User: The target is dephospho-CoA kinase from Pseudomonadota.

Target sequence: MFTVGLTGGIGSGKSTVADCFTALGVPVIDTDVIARELTAPARGTPPDARPAGGLGAAPGGAALNAIRATFGEAVMQADGTLDRAALRRRIFADHAARHQLEAILHPRIRQVVGQTLATLTAPYALIVIPLLVQRQDHPQGAGRGCKADKSATTTHRPEGERLAAYPLRVETSGYQDVLNRVLVVDCPEEAQIARVMARNGLTHAEIKAILAAQAGRAERLAVADDIIVNTASLEALRAEVAALHQRYLALAAAPSP

Starting minibinder: MRPNPSRRERRRQGRALREILRANFYFQPEGLLTEDEVLEKARKAYEKYKEGASEEEMRRFFD

Predicted structure:
Amino acid sequence: MFTVGLTGGIGSGKSTVADCFTALGVPVIDTDVIARELTAPARGTPPDARPAGGLGAAPGGAALNAIRATFGEAVMQADGTLDRAALRRRIFADHAARHQLEAILHPRIRQVVGQTLATLTAPYALIVIPLLVQRQDHPQGAGRGCKADKSATTTHRPEGERLAAYPLRVETSGYQDVLNRVLVVDCPEEAQIARVMARNGLTHAEIKAILAAQAGRAERLAVADDIIVNTASLEALRAEVAALHQRYLALAAAPSP
Amino acid sequence: MRPNPSRRERRRQGRALREILRANFYFQPEGLLTEDEVLEKARKAYEKYKEGASEEEMRRFFD
Repeated sequence: MFTVGLTGGIGSGKSTVADCFTALGVPVIDTDVIARELTAPARGTPPDARPAGGLGAAPGGAALNAIRATFGEAVMQADGTLDRAALRRRIFADHAARHQLEAILHPRIRQVVGQTLATLTAPYALIVIPLLVQRQDHPQGAGRGCKADKSATTTHRPEGERLAAYPLRVETSGYQDVLNRVLVVDCPEEAQIARVMARNGLTHAEIKAILAAQAGRAERLAVADDIIVNTASLEALRAEVAALHQRYLALAAAPSP
Repeated sequence: MRPNPSRRERRRQGRALREILRANFYFQPEGLLTEDEVLEKARKAYEKYKEGASEEEMRRFFD
């Protein structure tokens, strides 16, 4: 199955882009939904109530036994459900505990993604991965800010070609074996701020601080095989998605090397 | 309202705010928070910071 990873910062419009692909009949797998289902109350098998193009649902609570075994009853409620607030407090200032939780969840998320892809017959699938784009190290030379300003190749790259630095981020996410291309939804910082202000009622300064706490925009753009710039109307966004859709159909039909 | 904090105390409050904002974002991929919950917790953390909550108070009211 040909696969496209979709990522972007908070307020960039990832869900709107994903909806545009869904409207074209592309199956969309949302890893945040999967992550939440793995820690949700154990309520039996996940419903088959996915949008057109199939949302992979995890069995409810599939990670709860491993979480209980690792973190103890202190992170569990009396009814056997996860105490999410207690777990957040447990891992907040404890990097080792955070890595233990990641080691429980990330392999299980990838397993659900793989199982879902195996059920699909579409030419390609979209996988929404909010934190796909993270660097493990900064192996480039001094002055990361200087290099971030002048990457001339961040908007588009030739098909089948990747810079060596990009595989490191995909490898640290564990999606290297799953993804064929990375699509980044980009939007100028002022547009992100305006969108979040309108939706969530935060001030300009507050949103700017939140965006600074995320992985940098330049880091996301550096790993993109394709970029959608979300600065225009929904109609313009649909046109860009339609063009990418035709490109991905062609790539999915091409012989594997 | 609280007394005016010292310059050192204000810096510690600001560090606590940045830690909370960063941590809430990291909880999203783990399925512990949705994007809207991250933003709402950010709003609440900012409210406490603007009210002059101590570093300890901000950490205790993380939820």

All structures and binding outcomes here are computed predictions, not measurements. What does the binder mutation Tyr46His do?

Model: It is predicted to be deleterious. Tyr46, on the binder's second helix, rests against the target's Glu206 and Ala209. With histidine, the binder has no reliable placement, perhaps because the smaller, more polar ring covers that surface poorly. Tyrosine stays.

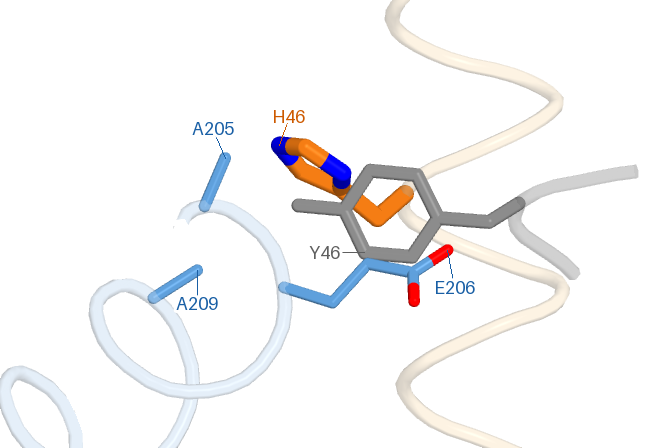
Tyr46His near target Ala205, Glu206 and Ala209, with the old side chain gray, the new one orange and target residues blue. Dashes in these pictures mark polar contacts in a single prediction; the description keeps to bonds found in a majority of the models.

User: What about Glu47Arg, next door?

Model: Predicted affinity rises. Glu47 has no lasting partner, whereas arginine forms a salt bridge with target Glu206. The binder's Arg43 also gains hydrogen bonds to the backbone of target Asn200 and Gly201. Positive charge seems to suit this acidic spot, and Arg47 is carried forward.

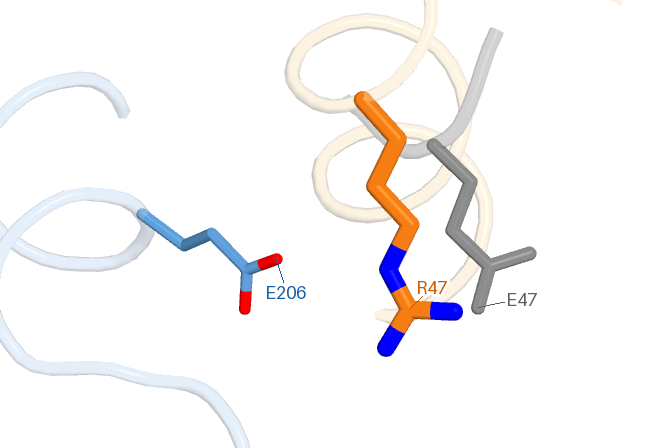
Glu47Arg beside target Glu206.

User: How does Ala42Met fare on that background?

Model: It is computed to be strongly unfavorable. Both side chains touch target Ile210, but the binder's Tyr26 loses its hydrogen bonds to target Arg98 and Glu102, even as binder Asp36 gains a salt bridge to target Arg199. The longer side chain may nudge the whole binder out of position. Alanine is retained.

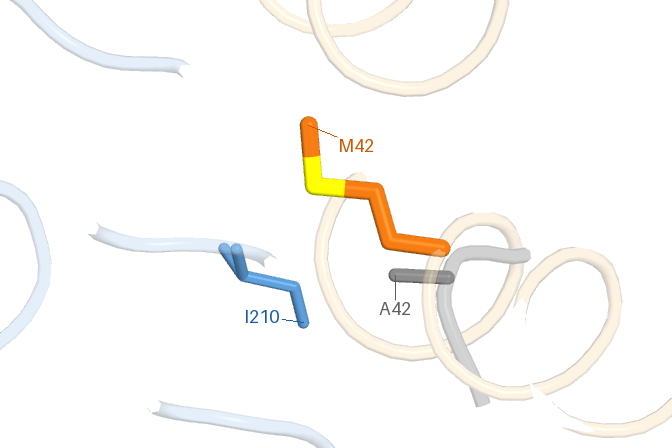
Ala42Met next to target Ile210.

User: And Phe27Glu/Glu30Tyr/Glu35Tyr?

Model: This is a far poorer predicted binder, with no dependable binding mode, and it is dropped. In the best design so far, Phe27 lies against target Arg88, Ile91 and Phe92, while Glu30 and Glu35 form salt bridges with target Arg169 and Arg199, respectively. Putting charge on a greasy patch and removing ion pairs could both hurt, but this step cannot separate them.

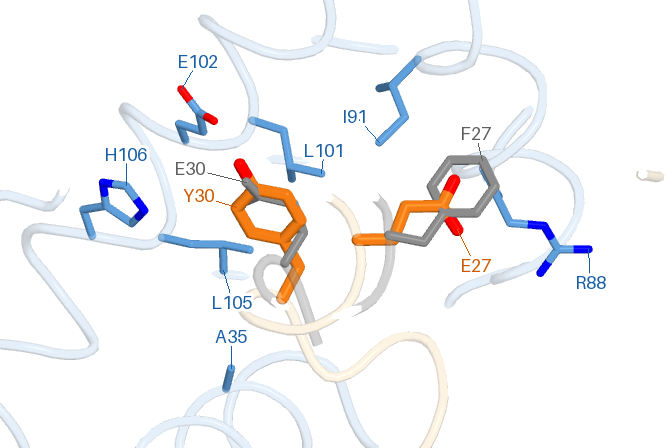
Glu30Tyr and Phe27Glu among target Arg88, Ile91, Glu102 and His106.

User: What happens with Leu32Tyr/Ala42Trp/Phe62Tyr?

Model: Predicted affinity falls sharply, so none is kept. Beforehand, Leu32 contacts target Leu87 and Arg88, Ala42 meets target Ile210, and Phe62 sits against target Arg89 and Phe92. The mutant's placement is uncertain. Every replacement is larger, making crowding plausible, though no single mutation can be blamed.

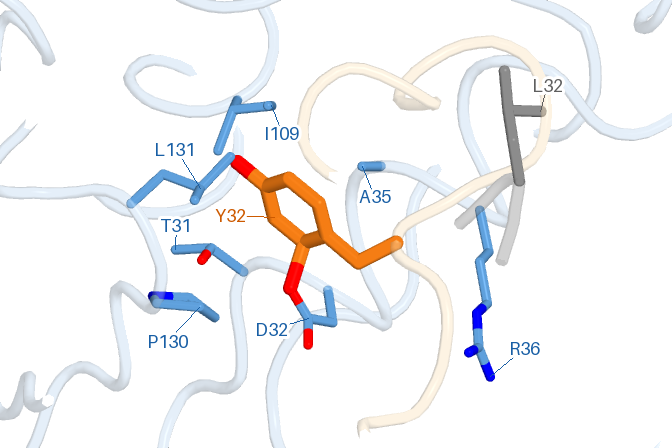
Leu32Tyr, with the old binder overlaid on the new pose, near target Asp32, Ala35 and Leu131.

User: What does Ala23Glu do?

Model: It is predicted to be highly deleterious and is set aside. Ala23, on the first helix, puts its methyl group against target Phe92. With glutamate, no convincing complex emerges, probably because a longer, charged group fits badly against that aromatic ring.

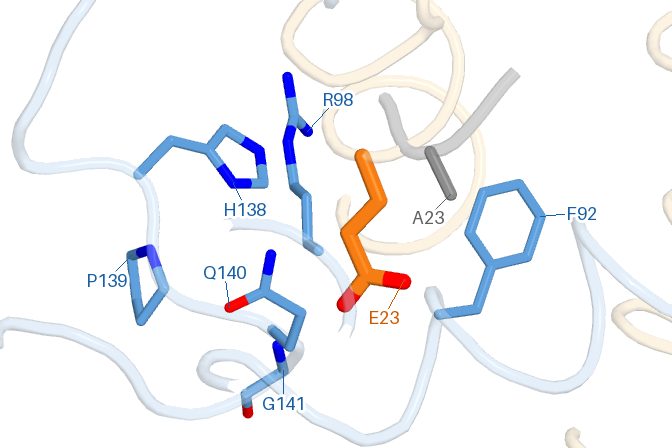
Ala23Glu with target Phe92, Arg98 and His138.

User: How about Leu33Ile?

Model: It is computed to be unfavorable, so leucine remains. Either residue in this binder loop touches target Arg88. However, binder Tyr26 loses its hold on target Glu102 and bonds differently to target Arg98, which gains a salt bridge with binder Glu30. Isoleucine branches closer to the backbone, which might reshape the loop and disturb the preceding helix.

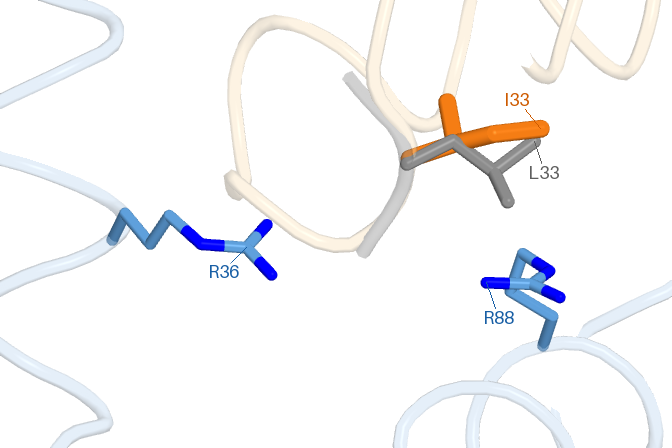
Leu33Ile beside target Arg36 and Arg88.

User: What is the effect of Tyr26Phe?

Model: The result is a much poorer predicted binder. Tyr26 nestles against target Arg98 and Glu102, hydrogen bonding to the former's backbone and to the latter. Phenylalanine lacks only the hydroxyl, yet the binder can no longer be placed with confidence. This suggests that the hydroxyl anchors the first helix, and tyrosine stays.

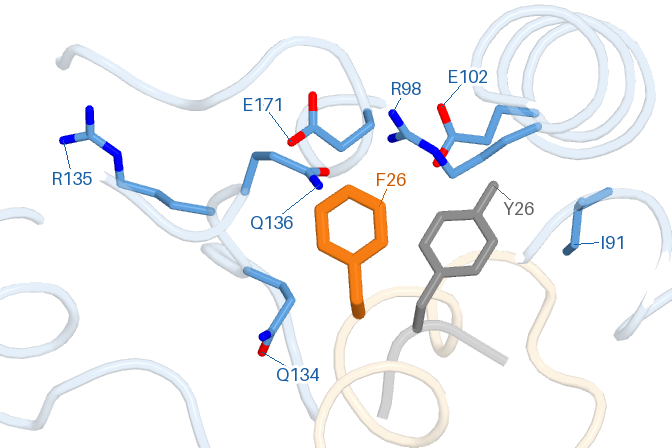
Tyr26Phe near target Ile91, Arg98 and Glu102.

User: And Leu32Trp?

Model: Predicted affinity falls steeply. Leucine lies against target Leu87 and Arg88, with its backbone hydrogen bonded to the arginine. Tryptophan instead meets target Asp32, Ala35 and Leu131 as the binder shifts, and binder Ala23 leaves target Phe92. The loop seems to need leucine's particular shape, so the mutation is discarded.

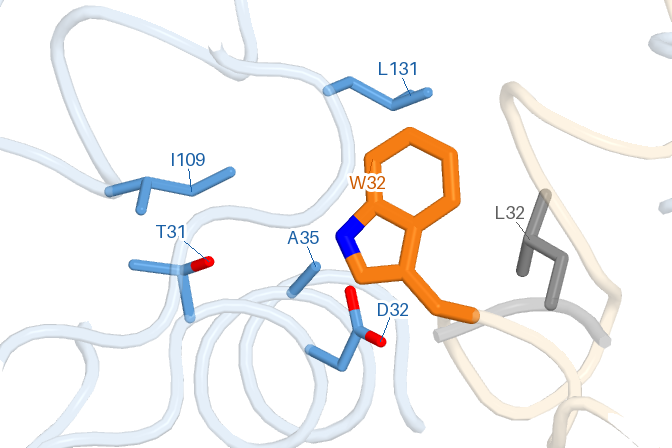
Leu32Trp, with the old binder overlaid on the new pose, near target Asp32, Ala35 and Leu131.

User: What comes of Glu19Tyr?

Model: It is computed to be very unfavorable and is not kept. On the first helix, Glu19 only grazes target Phe92, while tyrosine makes fuller contact. Yet binder Tyr26 loses its hydrogen bonds to target Arg98 and Glu102. A local gain apparently comes at the expense of a more valuable interaction.

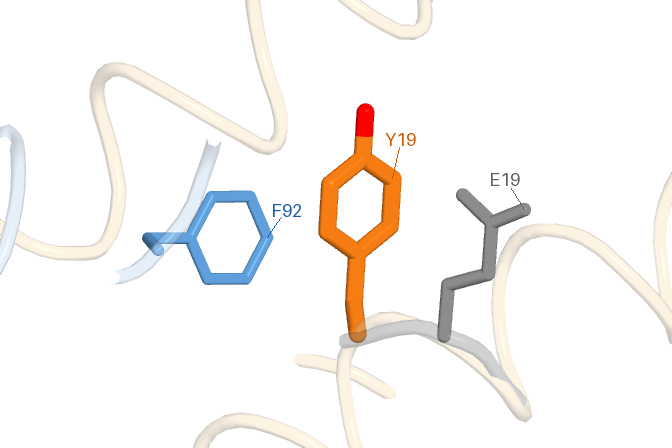
Glu19Tyr beside target Phe92.

User: How does Ala23Glu/Leu32Ile/Asp36Glu compare?

Model: It is predicted to be strongly deleterious, leaving the best design so far unchanged. The original residues engage target Phe92, the Leu87 and Arg88 pair, and Asn200, respectively; the mutant has no trustworthy docked position. Ala23Glu does similar damage alone and could account for this, so the other mutations' effects remain unclear.

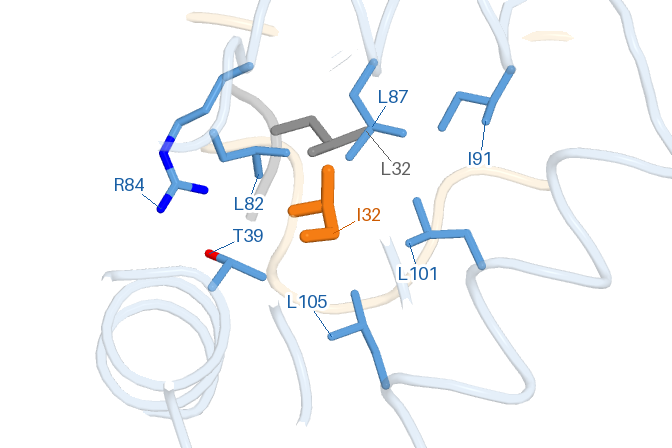
Leu32Ile among target Leu82, Arg84 and Leu87.

User: What about Pro29Gly?

Model: Predicted affinity rises greatly, and Gly29 joins Arg47 in the best design so far. Pro29, late in the first helix, leans on target Leu131; glycine only brushes target Asp32, Ala35 and Leu131. Binder Arg22 gains contact with target Gln136 and a hydrogen bond to the backbone of target Ala213, although binder Phe25 loses touch with that alanine. Removing the rigid ring may let the helix settle more comfortably.

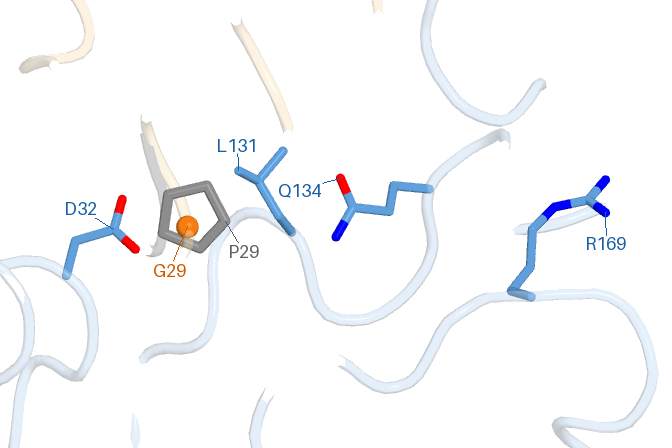
Pro29Gly near target Asp32, Leu131 and Gln134.

User: What does Glu30Lys/Lys41Glu/Ala42Gly do from there?

Model: It gives a better predicted binder, and all three mutations carry forward. Glu30 sits near the like-charged target Glu102. Lysine keeps the hydrogen bond to target His106, lies along target Leu101, Glu102 and Leu105, and forms a salt bridge with target Glu171. Lys41Glu removes a positive charge near target Arg88 without adding a stable contact, and Gly42 scarcely reaches target Ile210. Better charge matching is a plausible reason, but no mutation is isolated.

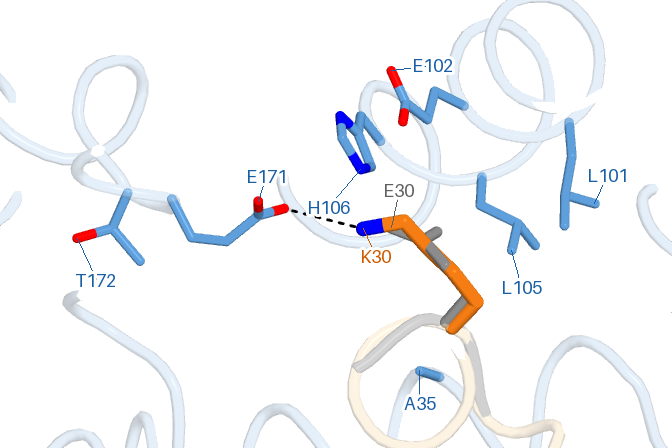
Glu30Lys among target Glu102, Leu105, His106 and Glu171.

User: And Glu37Ala?

Model: It is predicted to be neutral. Neither residue at this second-helix position engages the target consistently, which probably explains the indifference. Glu37 stays.

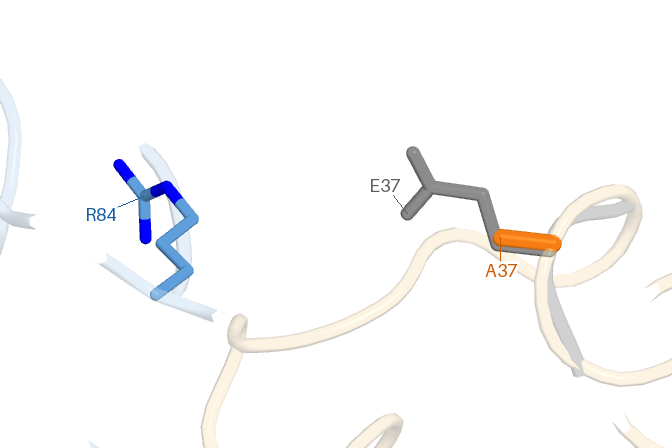
Glu37Ala with target Arg84.

User: How does Ala23Gly/Gln28Gly/Asp36Glu fare?

Model: This step is computed to be highly unfavorable and is not adopted. Gly23 gives up the contact with target Phe92. Gly28 loses glutamine's hydrogen bond to target Asp32 and most of its contact with target Leu131, while Glu36 preserves the hydrogen bond to target Asn200. Lost contacts and a helix loosened by glycines may both contribute, in unknown shares.

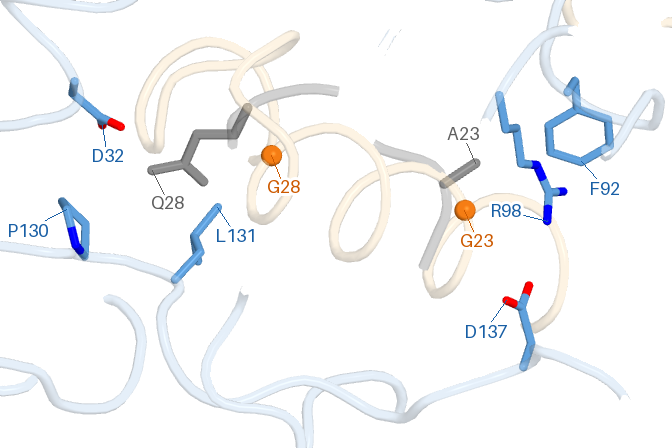
Gln28Gly and Ala23Gly near target Asp32, Phe92 and Leu131.

User: Which design is best overall?

Model: The one carrying Pro29Gly/Glu30Lys/Lys41Glu/Ala42Gly/Glu47Arg. It is a far better predicted binder than the start, with a confidently modelled interface. In this complex, binder Arg43 rather than Arg47 makes the salt bridge to target Glu206.

Final sequence: MRPNPSRRERRRQGRALREILRANFYFQGKGLLTEDEVLEEGRKAYRKYKEGASEEEMRRFFD

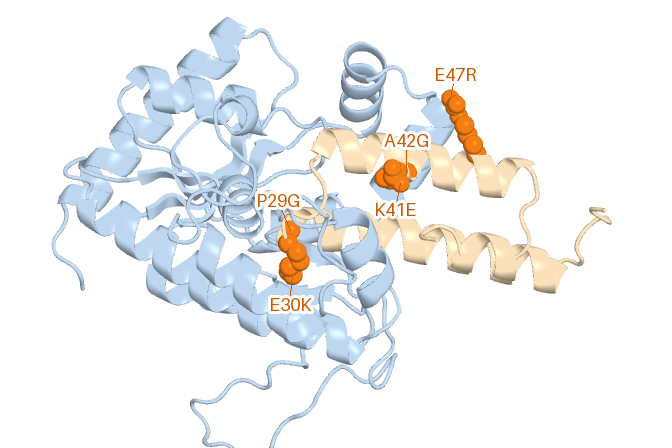
The whole final complex, with the target pale blue, the binder pale orange and side chains that differ from the start as orange spheres.

User: What does this target want from a binder?

Model: The predictions favor a first helix with a small, nonpolar Ala23 and an aromatic Phe27 against target Phe92, plus the hydroxyl-bearing Tyr26 at target Arg98 and Glu102. Binder Phe25 and Gln28 cover target Leu131, and loop leucines 32 and 33 fit around target Arg88. On the second helix, Leu39 occupies the hydrophobic patch around target Val196 and Ile210, and Tyr46 covers target Ala209.

They also favor glycine over proline at binder position 29, along with complementary charges: binder Lys30 near target Glu102 and Glu171, binder Glu35 near target Lys14 and Arg199, and arginine near target Glu206. They disfavor bulk at binder positions 32 and 42, glutamate at 23, and new contacts that come at the cost of Tyr26's hydrogen bonds.